Editing a minibinder against a DUF1707 domain

The target is a DUF1707 domain-containing protein from Actinomycetes, possibly just one domain of it: MDPRDLRVSDAEREHVASLLNKALARGLIDVDGFADRLGAAMGAKTRGELNAVIIDLPGVVVRIDPNGRGG

The starting design is a helical minibinder of 90 residues: PSADEALRIAKEILKHEEPSQRELITALRLLIGLADRHDEKNPGELRGWYQAARVELYRVERGKRASFKKAKIVLEFFIRVLAEIVAAAQ

A model of the two together, with the target as the first chain:
Amino acid sequence: MDPRDLRVSDAEREHVASLLNKALARGLIDVDGFADRLGAAMGAKTRGELNAVIIDLPGVVVRIDPNGRGG
Amino acid sequence: PSADEALRIAKEILKHEEPSQRELITALRLLIGLADRHDEKNPGELRGWYQAARVELYRVERGKRASFKKAKIVLEFFIRVLAEIVAAAQ
Repeated sequence: MDPRDLRVSDAEREHVASLLNKALARGLIDVDGFADRLGAAMGAKTRGELNAVIIDLPGVVVRIDPNGRGG
Repeated sequence: PSADEALRIAKEILKHEEPSQRELITALRLLIGLADRHDEKNPGELRGWYQAARVELYRVERGKRASFKKAKIVLEFFIRVLAEIVAAAQ
């Protein structure tokens, strides 16, 4: 396995789902966008794929890195 | 029904590869009800899940086939979230 293709943990996947929940609640995405991103998160196999689910969300500064910034 | 019973029924429905319209409606209503009760104690925590589940319920009730797959995806994640909440309360 290439170290750059680190596999997604369940905790990382659940963290993305939590961010999507907040994004939907705040009106940043609609329900179709929410469901589509959940499907992508379910199928993501690497950190890069999972991060791509949320990286373009307006106002999202938290990454799927457990050691990332607290803001 | 109790939180444990609602989760059990919803999990059973999701064992089906392609749940029927009626099965999806049942599962969505059970989880929406459970989330609504949780929201009274912890406002806003599940608001996105609640919103998504209500929209998918509306679409499934109207027979929108594209929503059946989306509803199942939403339900699969929603069950995990609610199950953790129920387990933590025990």

The site lies on the target's helices. It combines nonpolar residues, including Ala17, Ala25, Val31, Phe34, Leu38 and Met42, with the polar Asn21 and the acidic Glu14, Asp32 and Asp36. The binder faces it with helices 3 and 4. Every structure and every verdict on binding here is computed, not measured.

Each candidate is made from the best design so far, called the template, and compared with it.

The first candidate is L46S, on helix 3, where the binder's Leu46 only grazes the target's Asn21. It comes out far behind in the prediction, and no reliable arrangement of the complex emerges. So faint a contact hardly explains the loss. Leucine may instead support the binder's own fold in a way that a small, polar serine cannot.

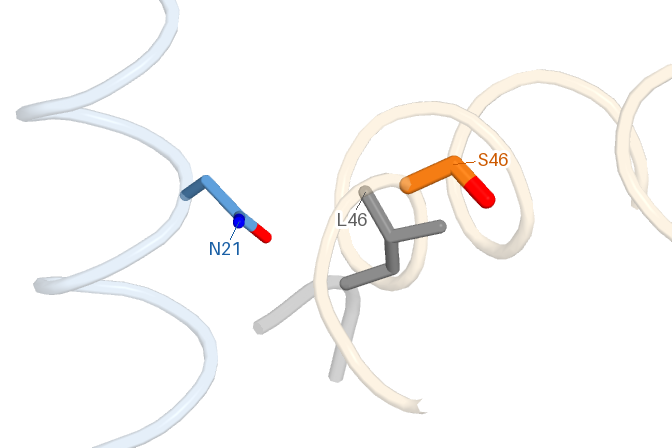
The L46S edit, with the old side chain in gray, the new one in orange and the target's Asn21 in blue. These views use one predicted model apiece and draw its polar contacts as dashes; only those that persist from model to model count as bonds in the text.

A52L/V55L enlarges two side chains on helix 3. In the template, Ala52 rests against the target's Phe34, and Val55 against its Val31. Predicted affinity is much lower. The binder can no longer be placed with confidence, which suggests that this face has little room for extra bulk, although this candidate cannot assign the blame to either leucine.

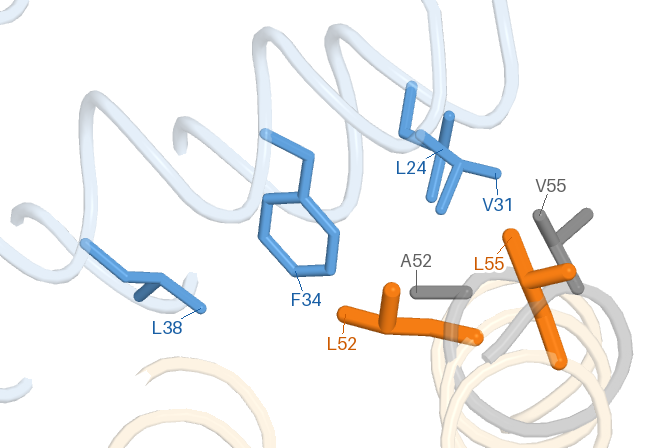
A52L/V55L beside target residues Leu24, Val31, Phe34 and Leu38.

Q51A trims a helix 3 glutamine that lightly brushes the target's Leu24, Ala25 and Val31. The calculation disfavors it and leaves the binding geometry uncertain. Those glancing contacts may add up to something useful, but they offer no firm explanation.

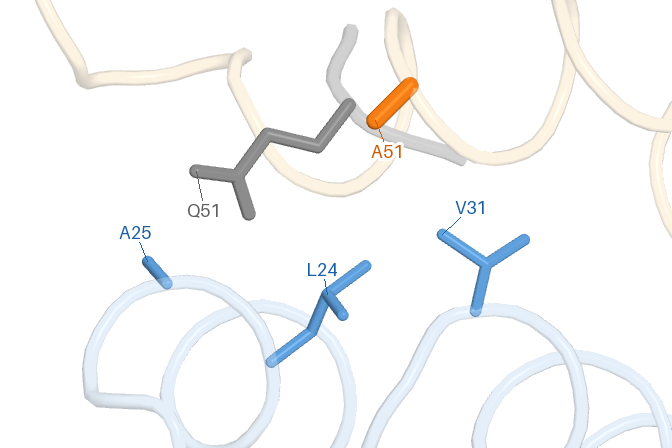
Q51A with the target's Leu24, Ala25 and Val31.

On helix 4, E84P replaces a glutamate that sits near another negative charge, the target's Glu14. Predicted binding is about the same, so the template is kept. Proline makes no lasting contact with the target. Any relief from repulsion may be small, or may be offset by proline's poor fit in a helix.

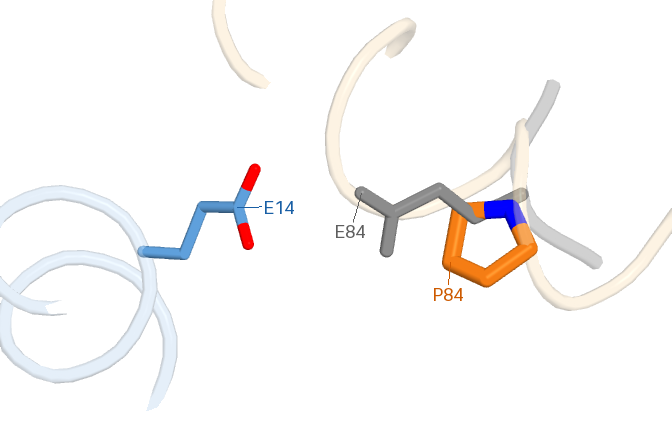
E84P near the target's Glu14.

R59W/K70E changes two basic residues. The binder's Arg59, on helix 3, and Lys70, on helix 4, both form salt bridges with the target's Asp32, and the lysine also leans on the target's Ala35. This candidate is predicted to bind far more weakly, with no well-defined complex. Probably the acidic patch loses its positive partners and meets a repelling glutamate instead, though the two edits' shares cannot be separated.

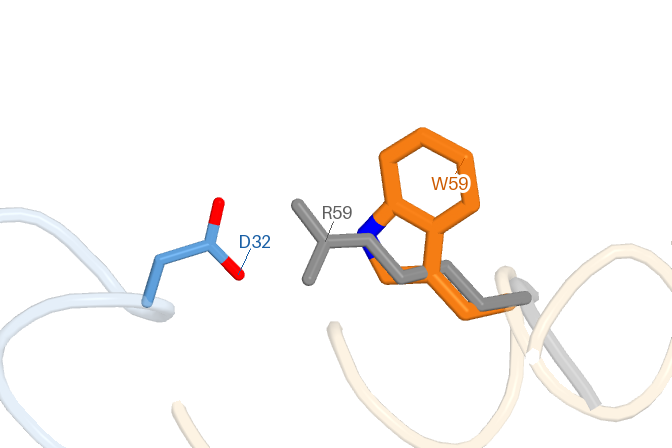
R59W near the target's Asp32, with the variant laid onto the template's pose.

G48I puts a branched side chain on helix 3, where the backbone of Gly48 hydrogen-bonds to the target's Asn21. The edit is predicted to destabilize the complex severely, and it yields no trustworthy placement. Glycine lets a helix approach its partner very closely, so isoleucine likely collides with the target.

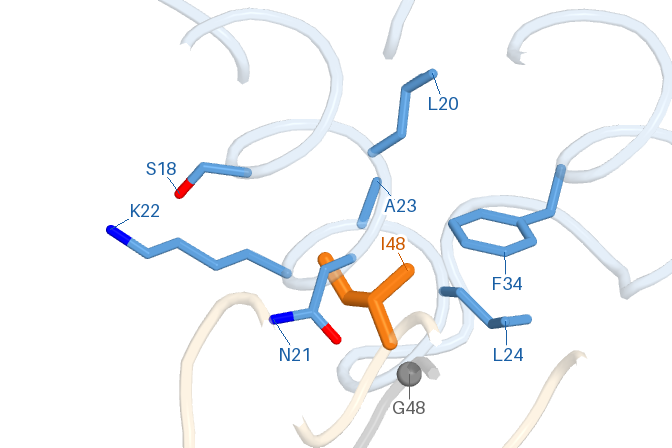
G48I overlaid on the template's pose, among target residues including Leu20, Asn21, Leu24 and Phe34.

G48Y tries a flat aromatic ring in place of the same glycine beside the target's Asn21. It falls far behind in the prediction. With no dependable structure there are no new contacts to inspect, but tyrosine's different shape and polar tip apparently do not make up for its size.

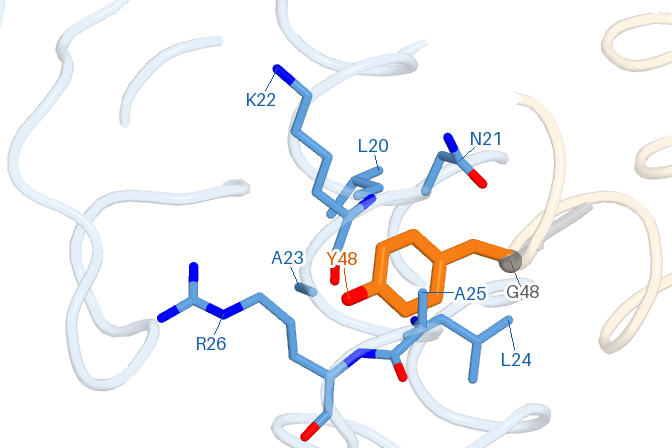
G48Y superimposed on the template's pose, with target residues including Asn21, Leu24 and Ala25.

With G48L, the glycine that bonds to the target's Asn21 becomes leucine, which branches farther from the backbone than isoleucine and suits helices well. Predicted affinity drops sharply, and the binder finds no clear position. Three differently shaped large side chains faring alike points to a simple lack of space.

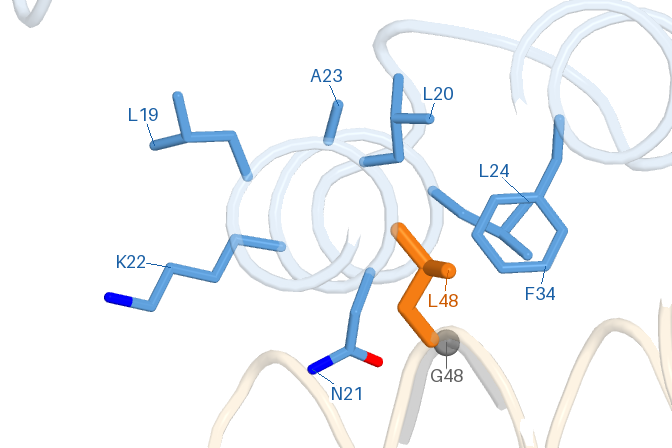
G48L laid onto the template's pose, near the target's Leu20, Asn21, Leu24 and Phe34.

E84R reverses the charge of the helix 4 glutamate lying close to the target's Glu14. The candidate is predicted to bind more tightly and becomes the template. Arg84 forms a salt bridge with Glu14, and the binder's Ile73 gains a contact with the target's Met42. Exchanging repulsion for attraction is the likely benefit, and would explain why merely removing the charge with proline does not help.

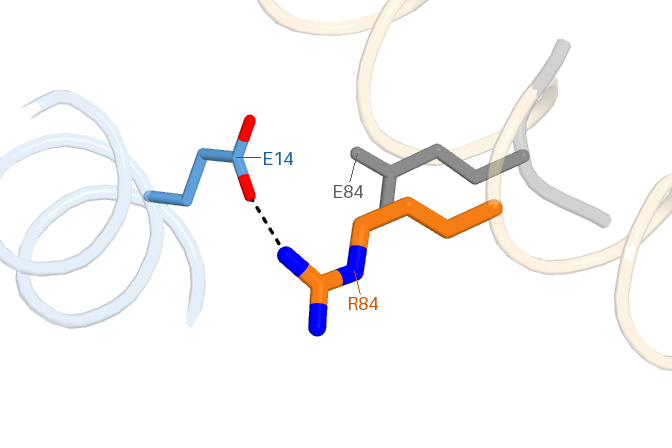
E84R and the target's Glu14.

R47Y exchanges the helix 3 arginine that lies against the target's Ala25. The calculation puts it behind the template. Tyr47 still touches Ala25, so the contacts do not account for the difference. Arginine's flexibility, or its positive charge near an acidic target, may matter.

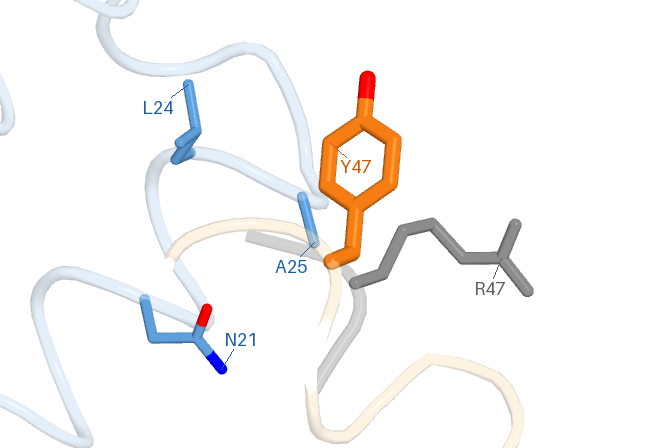
R47Y alongside target residues Asn21, Leu24 and Ala25.

In V55Y, a tyrosine replaces the helix 3 valine that meets the target's Val31. Predicted affinity is lower. Yet Tyr55 keeps that contact and also reaches the target's Asp32, touching it and forming a hydrogen bond. One possibility is that the ring crowds an aspartate already paired with the binder's Arg59 and Lys70. Added contacts do not guarantee a better modelled interface.

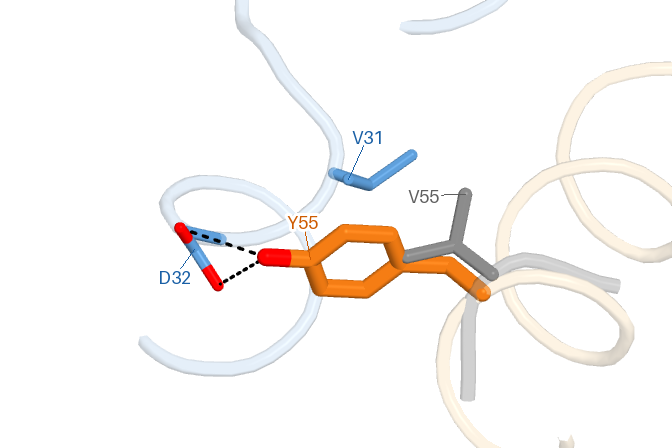
V55Y with the target's Val31 and Asp32.

R84Y swaps out the helix 4 arginine that pairs with the target's Glu14. It is disfavored by the calculation. Tyr84 only skims Glu14, and the template's contacts erode elsewhere: the binder's Lys70 loses a salt bridge to the target's Asp36, and its Ile73 leaves the target's Met42. A rigid, neutral ring seems a poor substitute here, perhaps because it also shifts how helix 4 sits.

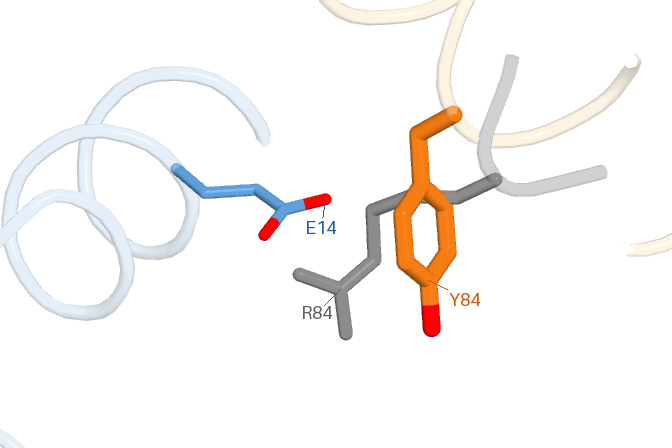
R84Y next to the target's Glu14.

E45D/G48S makes two modest changes on helix 3, at residues whose backbones both hydrogen-bond to the target's Asn21. The pair is predicted to destabilize the complex greatly, leaving the binder's position unresolved. Even serine may be too large at position 48, in keeping with the other edits there. Aspartate is also a poorer helix former than glutamate, however, and either edit could be responsible.

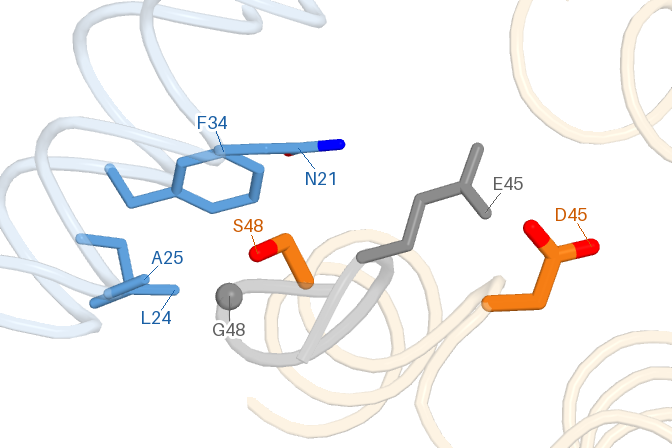
E45D/G48S with target residues Asn21, Leu24, Ala25 and Phe34.

W49V shrinks a central residue of helix 3. Trp49 spreads across the target's Ala17, Asn21, Phe34 and Leu38, and its backbone hydrogen-bonds to Asn21. The candidate comes out far ahead in the prediction, and W49V joins E84R in the template.

Val49 keeps only the backbone bond, while the binder's Phe77 gains contacts with the target's Asn21 and Phe34. The binder's Ile73 and Glu76 let go of the target's Met42, and its Lys70 loses the bridge to Asp36. A plausible reading is that tryptophan is too bulky for this spot, and that valine lets Phe77 settle onto the nonpolar patch.

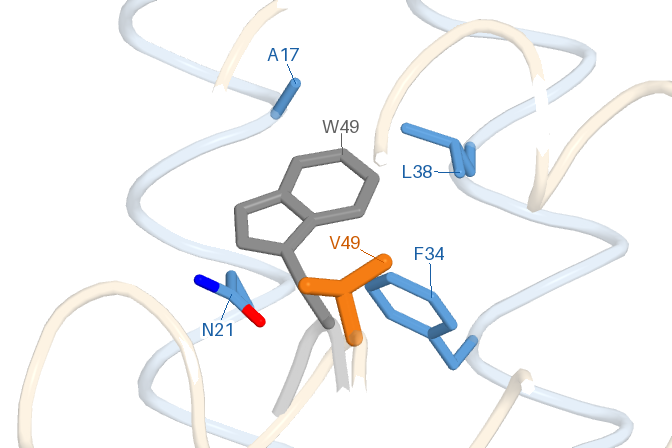
W49V facing the target's Ala17, Asn21, Phe34 and Leu38.

F77P replaces that helix 4 phenylalanine, which now covers the target's Ala17, Asn21, Phe34 and Leu38. Predicted binding is far weaker, and the calculation settles on no convincing complex. Proline both removes the ring and lacks the backbone hydrogen that a helix needs, so lost packing and a distorted helix may each contribute.

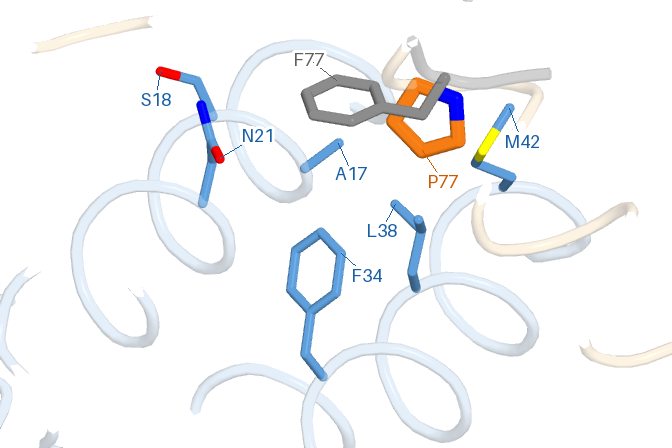
F77P overlaid on the template's pose, with target residues including Ala17, Asn21, Phe34 and Leu38.

D39M/E56L turns two acidic binder residues nonpolar. Asp39, on helix 2, has no consistent contact with the target, while Glu56, on helix 3, sits near the target's like-charged Asp32. Predicted affinity is higher, and both edits enter the template.

Met39 still makes no regular target contact, but Leu56 rests on the target's Val31. The binder's Ala52 also reaches Val31, its Val74 meets Phe34, and its Lys70 regains the bridge to Asp36, although its Gly48 loses the backbone bond to Asn21. Trading repulsion for nonpolar packing at position 56 is an appealing explanation, but neither edit is tested alone, and both reduce the binder's negative charge.

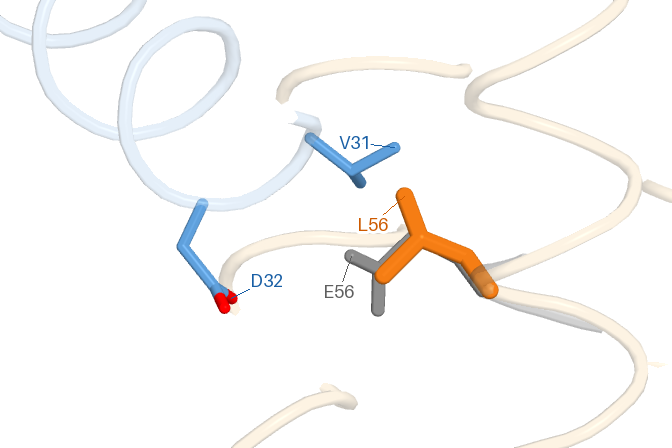
E56L beside the target's Val31 and Asp32.

R84M puts a flexible, uncharged side chain in place of the arginine bridging to the target's Glu14. The prediction is essentially level, and the template keeps Arg84. Met84 has no persistent target contact, so the bridge appears dispensable in this template, perhaps because the binder's Arg80 also pairs with Glu14. Tyrosine's earlier setback may therefore reflect its shape or its different template as much as the missing charge.

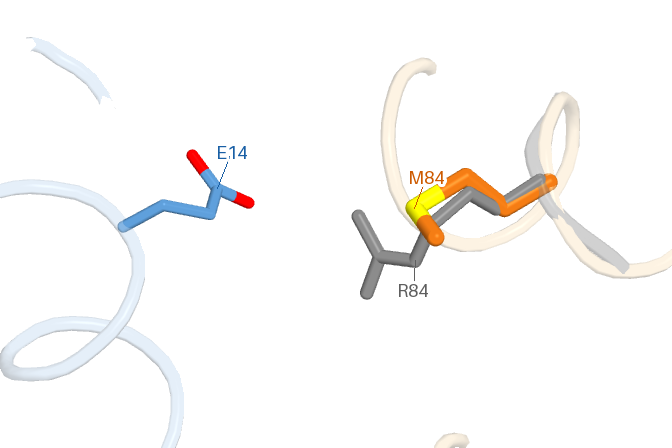
R84M with the target's Glu14.

A52L, on its own, enlarges the helix 3 alanine now nestled against the target's Val31 and Phe34. The calculation strongly disfavors it and gives no reliable binding geometry. The space probably fits a methyl group but not a leucine. This edit could thus be enough to explain the A52L/V55L result, though the template differs and the effect of V55L alone remains unknown.

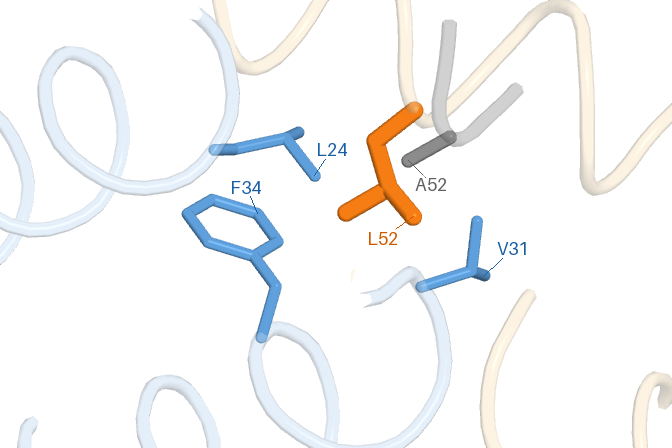
A52L among target residues Leu24, Val31 and Phe34.

The best design of the series carries D39M/W49V/E56L/E84R. Its interface is modelled with confidence, and it is predicted to bind far more tightly than the start.

Its sequence is: PSADEALRIAKEILKHEEPSQRELITALRLLIGLADRHMEKNPGELRGVYQAARVLLYRVERGKRASFKKAKIVLEFFIRVLARIVAAAQ

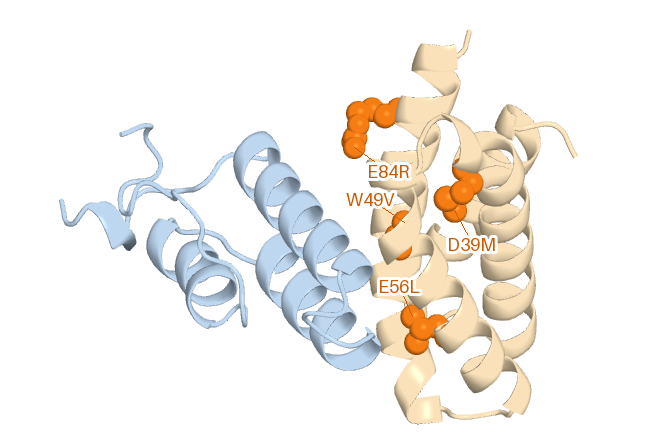
The whole final complex, with the target in pale blue, the binder in pale orange and the side chains that differ from the start as orange spheres.

For this target, the predictions favor a binder whose helix 3 lies close against the surface. That means glycine at binder position 48, alanine at 52, and valine rather than an aromatic ring at 49 and 55, with the backbones of Glu45 and Val49 bonding to the target's Asn21. Nonpolar side chains fill out the center: the binder's Val55 and Leu56 meet the target's Val31, Val74 meets Phe34 and Ala35, and the ring of Phe77 covers the patch around Phe34 and Leu38. The binder's Leu46, Arg47 and Gln51 are also preferred to the replacements tried, for less clear reasons.

Around that center, the calculation favors positive side chains facing the target's acids. The binder's Arg59 and Lys70 pair with Asp32, Lys70 also with Asp36, and Arg80 and Arg84 with Glu14, though methionine does about as well at 84 in the final design. The predictions argue against bulk at positions 48 and 52, tryptophan at 49, proline in place of Phe77, and negative charges opposite the target's Glu14 and Asp32.